The target was ribosomal RNA large subunit methyltransferase H, a bacterial enzyme. Its binding site combined helix, strand and loop, with nonpolar side chains lying among charged ones. The binder was an antibody Fv with a heavy chain (HC) and a light chain (LC).

Target sequence: MKIRLISIGRTEDDYIRIGAEHFIRQLRVYNPLEEIRIKGVKAGVREDVSKSLDLEGEKILKRLNPRDRVILLDRLGKGMTSEAFACFLDEALKAPVRSVSFVIGSAEGVSGSIRKRSDGILSLSKMTLTHELTRLLLLEQIYRGFTILRGKRYHR

Starting design: VH: QVQLVQSGAEVKKPGASVKVSCKASGYSLTGYLFHWVRQAPGQGLEWMGETLIGYPGVTYNEKFKGKATMTRDTSTSTAYMELSSLRSEDTAVYYCTIRRLLSPYFDYWGQGTLVTVSS VL: DIVMTQTPLSLSVTPGQPASISCRSSQSLAYQQPFNSLEWYLQKPGQSPKLLIYKADDRYSGVPDRFSGSGSGTGFTLKISRVEAEDVGVYYCFQNYNNPQTFGGGTKLEIK

Numbering runs sequentially along each chain, without an antibody numbering scheme, and residues lacking an HC or LC label belong to the target. All structures and binding outcomes were predicted by computer, and none was measured. Each trial was compared with the parent sequence, meaning the best design up to that point.

The first trial made HC Y55->I in CDR-H2, where the tyrosine lay against E83, C87 and I148. The variant showed much poorer predicted binding. No reliable pose emerged, but a short, branched isoleucine probably could not cover the surface spanned by the aromatic ring.

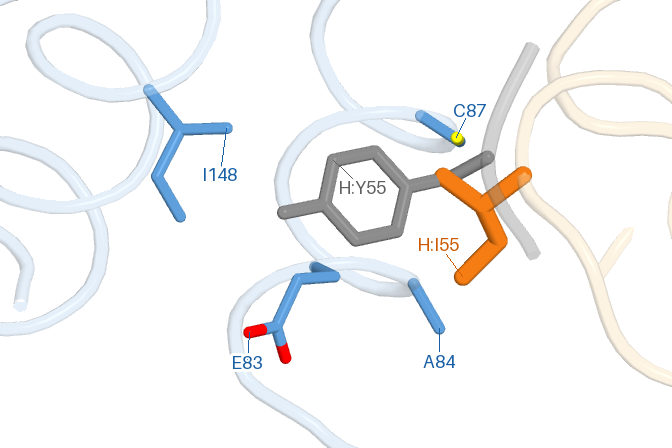
HC Y55->I near E83, A84, C87 and I148, with the old side chain gray, the new one orange and target residues blue. Throughout, dashed lines are the polar contacts of just the one model drawn; the discussion ignores those that don't recur across predictions.

HC Y55->F + HC L101->D changed the same tyrosine along with a CDR-H3 leucine that contacted C87 and F88 and hydrogen-bonded to R69 through its backbone. After these substitutions, the binder was predicted to bind far more loosely. Its placement was uncertain. Burying a carboxylate against nonpolar residues is a plausible cause, although loss of the tyrosine hydroxyl may have contributed.

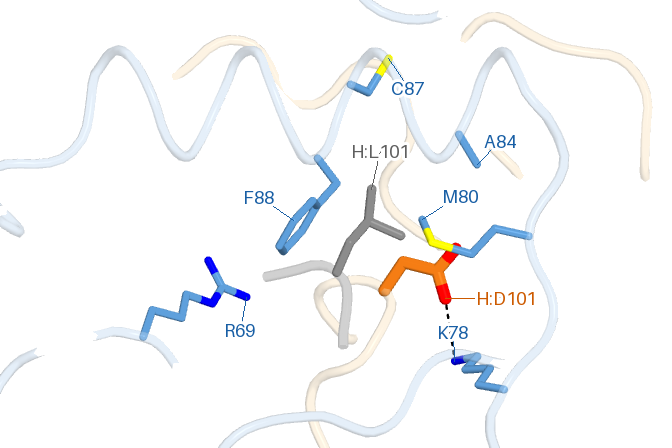
HC L101->D near R69, A84, C87 and F88.

HC L102->E + LC F35->L replaced a CDR-H3 leucine nestled among I71, K78, M80, F88 and L122, and a CDR-L1 ring resting on G120 and I121. The pair was expected to lower affinity sharply. The complex could not be modelled with confidence. Glutamate would pay heavily for shedding water in this largely hydrophobic patch, and the smaller LC side chain may also have fitted less well.

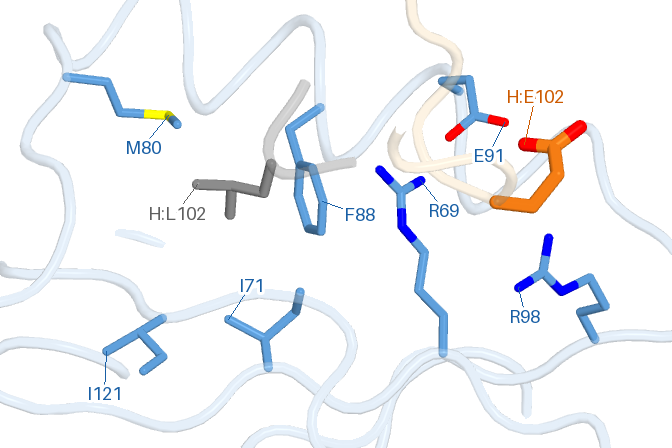
HC L102->E, with the variant laid onto the parent's pose, near I71, M80, F88 and I121.

HC R100->I + LC Y97->L removed a CDR-H3 arginine that formed a salt bridge with E91 while sitting near the like-charged R69, and a CDR-L3 tyrosine that grazed K78. The prediction was much worse binding. No dependable pose was obtained. Loss of the salt bridge is the more obvious explanation, but neither substitution was tested alone.

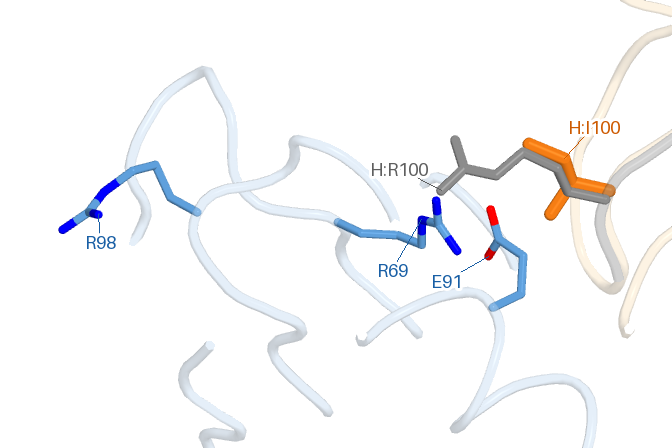
HC R100->I near R69, E91 and R98.

HC I53->V + LC Y97->F altered two peripheral residues, in CDR-H2 and CDR-L3, that brushed C87 and K78, respectively. The variant showed essentially unchanged predicted binding and was not kept. Both faint contacts persisted, suggesting that the missing methyl and hydroxyl groups had contributed little.

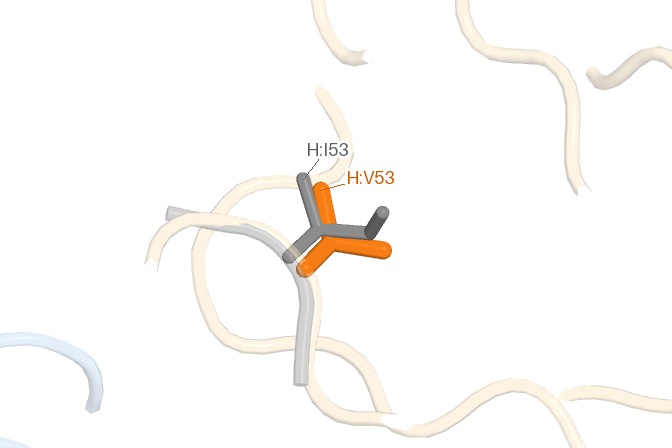
HC I53->V, with no target residue close enough to be drawn.

HC G57->E + HC S103->G involved a CDR-H2 glycine with no stable target contact and a CDR-H3 serine at the fringe of D119. After this change, the binder was predicted to bind more tightly, and it became the parent sequence. HC E57 lay against T81 and hydrogen-bonded to it, despite the nearby negative charge of E83. HC G103 only skimmed R69 and D119, while HC T30 gained a hydrogen bond to D90. The new polar contacts may explain the gain, though the glycine could also have eased the loop's conformation.

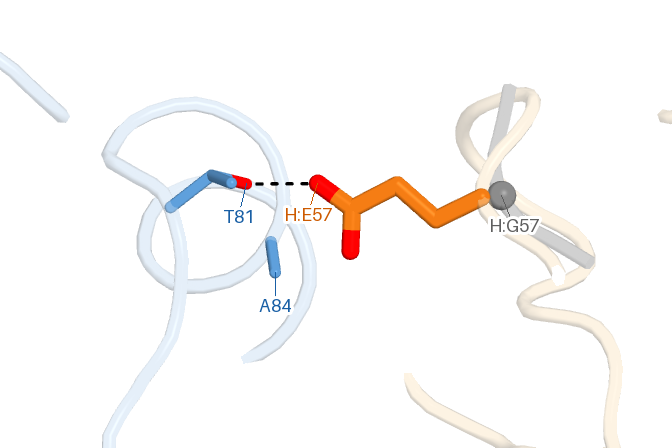
HC G57->E near T81 and A84.

LC Q32->I replaced a CDR-L1 glutamine that leaned on R115 and hydrogen-bonded to it. This was expected to leave affinity about intact, and the parent sequence was retained. The isoleucine contacted D74, L76, R115 and I121, and the backbone of LC Q33 now bonded to R115, but LC Y31 lost contact with L76. The gains and losses apparently balanced.

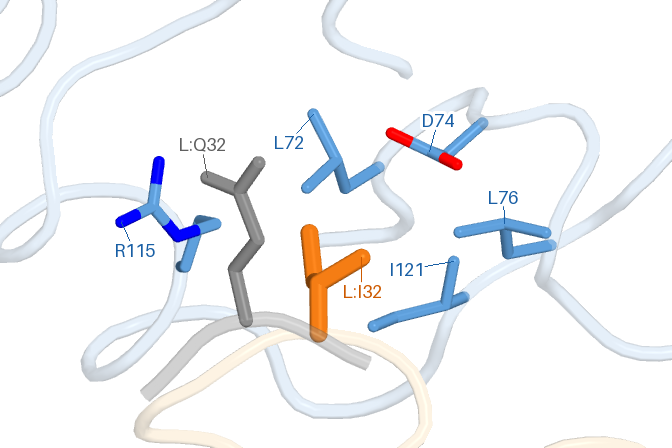
LC Q32->I near D74, L76, R115 and I121.

HC S28->E changed a CDR-H1 serine that only just reached K94. The prediction was no real change, and the substitution was dropped. The glutamate formed a salt bridge with K94 but also approached D90, so repulsion may have cancelled the attraction.

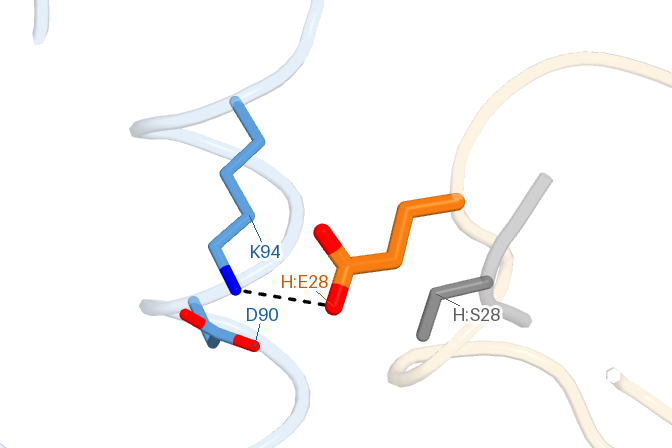
HC S28->E near D90 and K94.

HC L52->M + LC P34->I replaced a CDR-H2 leucine seated on A84 and C87 and a CDR-L1 proline seated on G112 and K116. The variant showed far poorer predicted binding. Methionine kept both of the leucine's partners, whereas isoleucine kept only G112. LC Q32 also stopped resting against R115, and LC N96 lost its backbone hydrogen bond to K78. The rigid proline may have held CDR-L1 in shape, although a cost from the more flexible methionine cannot be excluded.

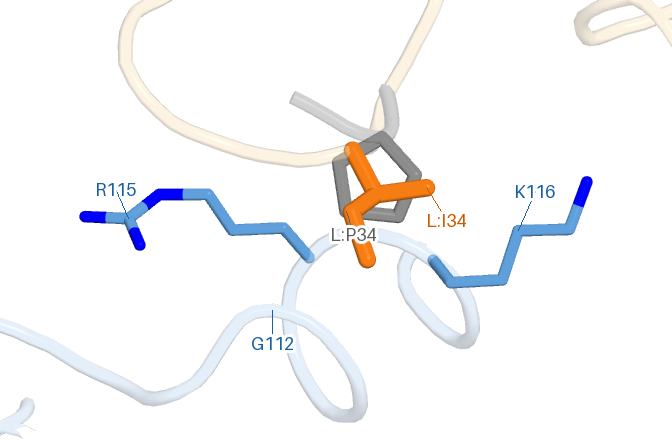
LC P34->I near G112, R115 and K116.

LC N96->S shortened a CDR-L3 asparagine that hydrogen-bonded to K78 through both a backbone and a side-chain contact. After the substitution, the binder was predicted to bind as before, and the parent sequence stood. Only the backbone bond remained, implying that the other added little.

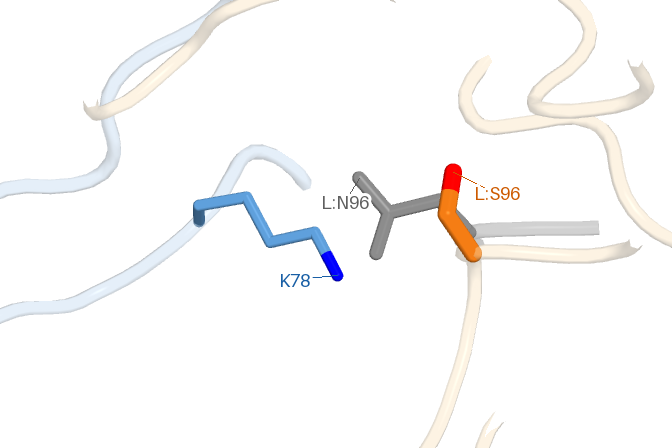
LC N96->S near K78.

HC L52->Q + LC N96->K revisited the leucine on A84 and C87 and the asparagine bonded to K78. Together they were expected to lower affinity greatly. The glutamine scarcely reached A84, the lysine made no stable contact, and the pose shifted. HC E57 lost its bond to T81 and HC L101 left C87, and new contacts, including a salt bridge from LC K55 to D119, did not compensate. A polar amide on a nonpolar surface and a positive charge near K78 could each have been responsible.

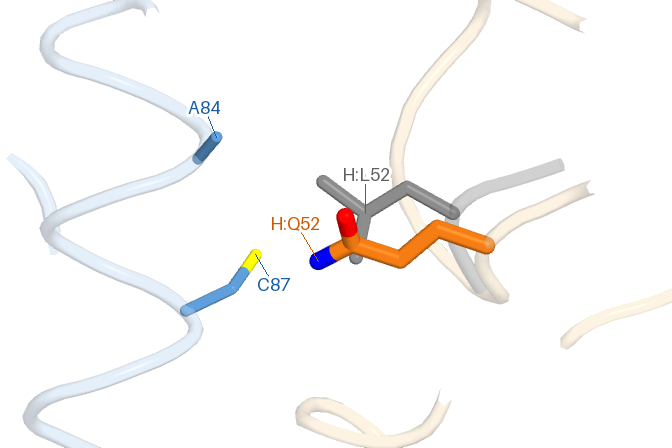
HC L52->Q near A84 and C87.

HC L101->D + LC P34->N replaced the leucine on C87 and F88, whose backbone bonded to R69, and the proline on G112 and K116. Much worse binding was predicted. The binder could not be placed reliably. Each position had now featured in two large losses, consistent with a need for leucine's nonpolar bulk and proline's rigidity, though neither had been changed alone.

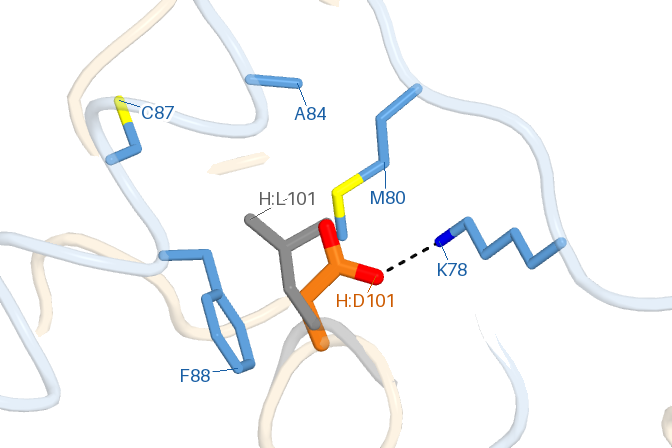
HC L101->D near M80, A84, C87 and F88.

LC Y31->L exchanged a CDR-L1 tyrosine that rested against L76. The variant showed about the same predicted binding and was not adopted. Leucine made only glancing contact with L76 and I121, and LC Q32 lost its hydrogen bond to R115, so neither the ring nor that bond appeared essential.

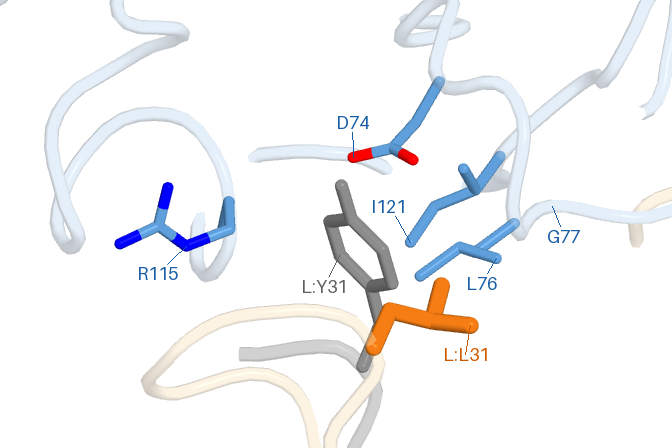
LC Y31->L near L76, R115 and I121.

HC I53->L changed a CDR-H2 residue that had no stable target contact in this parent. After the substitution, the binder was predicted to bind more tightly, and it became the new parent sequence. Leucine made no stable contact either, so the contacts did not explain the gain. An effect on the shape of the loop is possible.

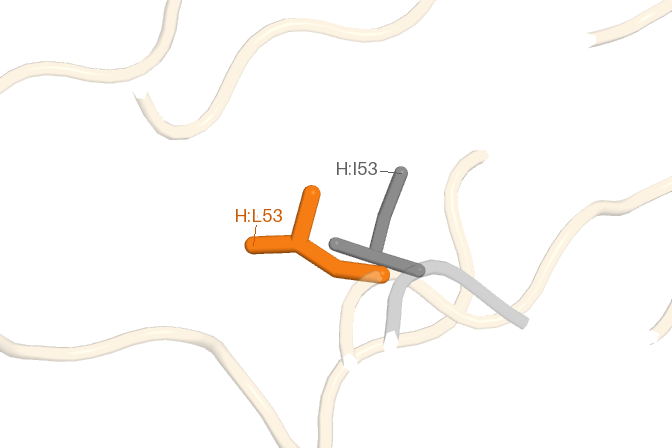
HC I53->L, with no target residue close enough to be drawn.

HC V58->T + LC Q32->I combined a CDR-H2 position lacking stable target contact with the glutamine bonded to R115. The pair was expected to raise affinity, and both substitutions were carried forward. The threonine remained out of contact, while the isoleucine settled against D74, L76 and R115. LC Q33 gained a backbone bond to R115, LC F35 reached D119 and HC R100 lay closer against E91, although HC L102 left K78 and LC Y31 left L76. Because LC Q32->I alone had been neutral in an earlier parent, the gain may have depended on the threonine or on the combination with other residues.

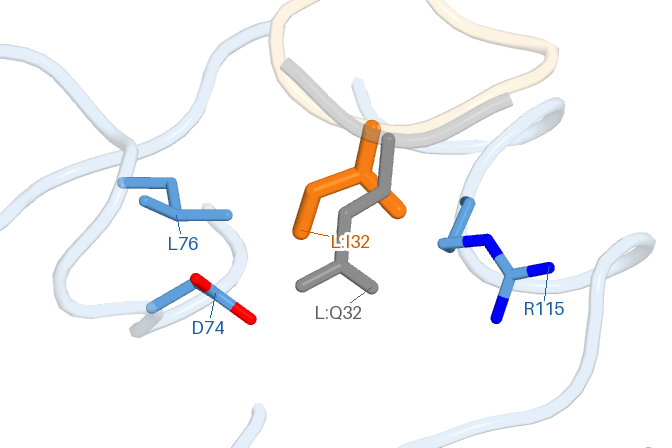
LC Q32->I near D74, L76 and R115.

HC L33->Y + LC Q101->L altered residues in CDR-H1 and CDR-L3, neither in stable contact with the target. The prediction was worse binding, and the parent sequence was kept. The new residues also stayed out of contact. LC I32 reached I121, but HC R100 lay less closely against E91, LC Y31 left K78 and LC N96 lost a hydrogen bond to it. This suggests an indirect disturbance of the loops.

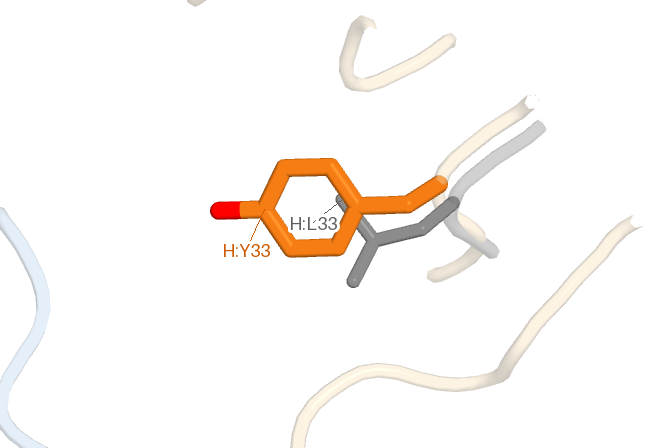
HC L33->Y, with no target residue close enough to be drawn.

HC G31->F + HC G103->W put large rings in place of two glycines, the first in CDR-H1 skimming C87, F88 and E91, and the second in CDR-H3 skimming R69 and D119. The variant showed much poorer predicted binding. No trustworthy pose was found. One or both positions probably lacked room for a ring or relied on glycine's backbone freedom.

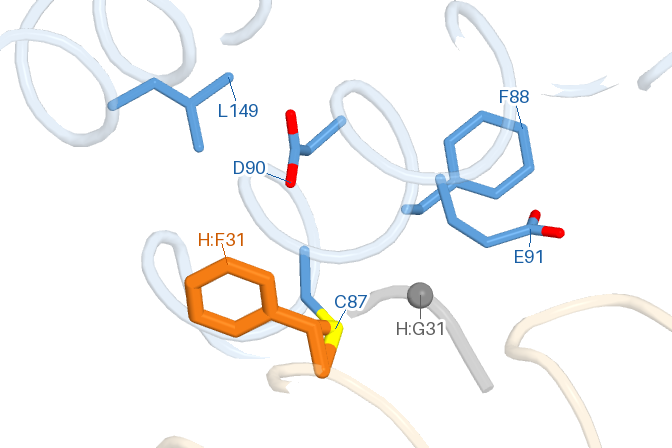
HC G31->F near C87, F88, D90 and E91.

The best design overall carried HC I53->L + HC G57->E + HC V58->T + HC S103->G + LC Q32->I. It had a confidently modelled interface and was predicted to bind far better than the starting design.

Final design: VH: QVQLVQSGAEVKKPGASVKVSCKASGYSLTGYLFHWVRQAPGQGLEWMGETLLGYPETTYNEKFKGKATMTRDTSTSTAYMELSSLRSEDTAVYYCTIRRLLGPYFDYWGQGTLVTVSS VL: DIVMTQTPLSLSVTPGQPASISCRSSQSLAYIQPFNSLEWYLQKPGQSPKLLIYKADDRYSGVPDRFSGSGSGTGFTLKISRVEAEDVGVYYCFQNYNNPQTFGGGTKLEIK

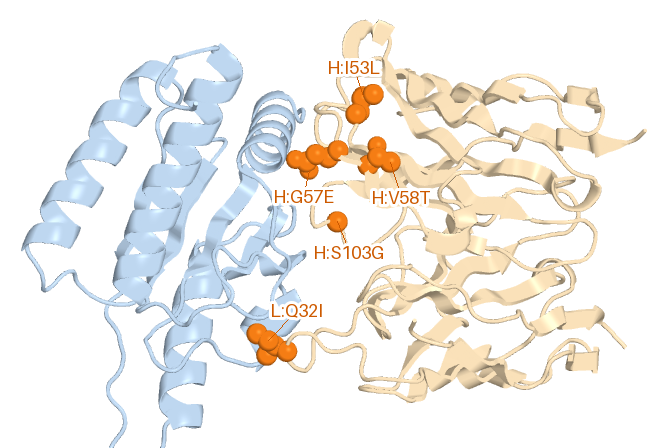
The whole final complex, with the target pale blue, the binder pale orange and side chains that differ from the start as orange spheres.

For this target, the predictions favored a nonpolar core: HC L101 and HC L102 on the patch formed by I71, M80, C87, F88 and L122, HC L52 on A84 and C87, and an aromatic HC Y55 beside E83. Of these, only HC Y55 was tested alone. Around the core, they favored HC R100 paired with E91, HC E57 bonded to T81, and LC P34, LC F35 and a nonpolar LC I32 against the surface around L76, R115, K116 and I121. Salt bridges from LC D57 and LC D58 to K116, and bonds from LC K55 to the target backbone, were present at both start and finish but went untested. Outside direct contact, HC L53 was preferred to isoleucine, while HC S28, LC Y31 and LC N96 each tolerated a substitution. The predictions disfavored variants with charged or polar side chains in the core, a lysine facing K78, no proline at LC position 34, or bulky rings in place of the closely placed HC G31 and HC G103.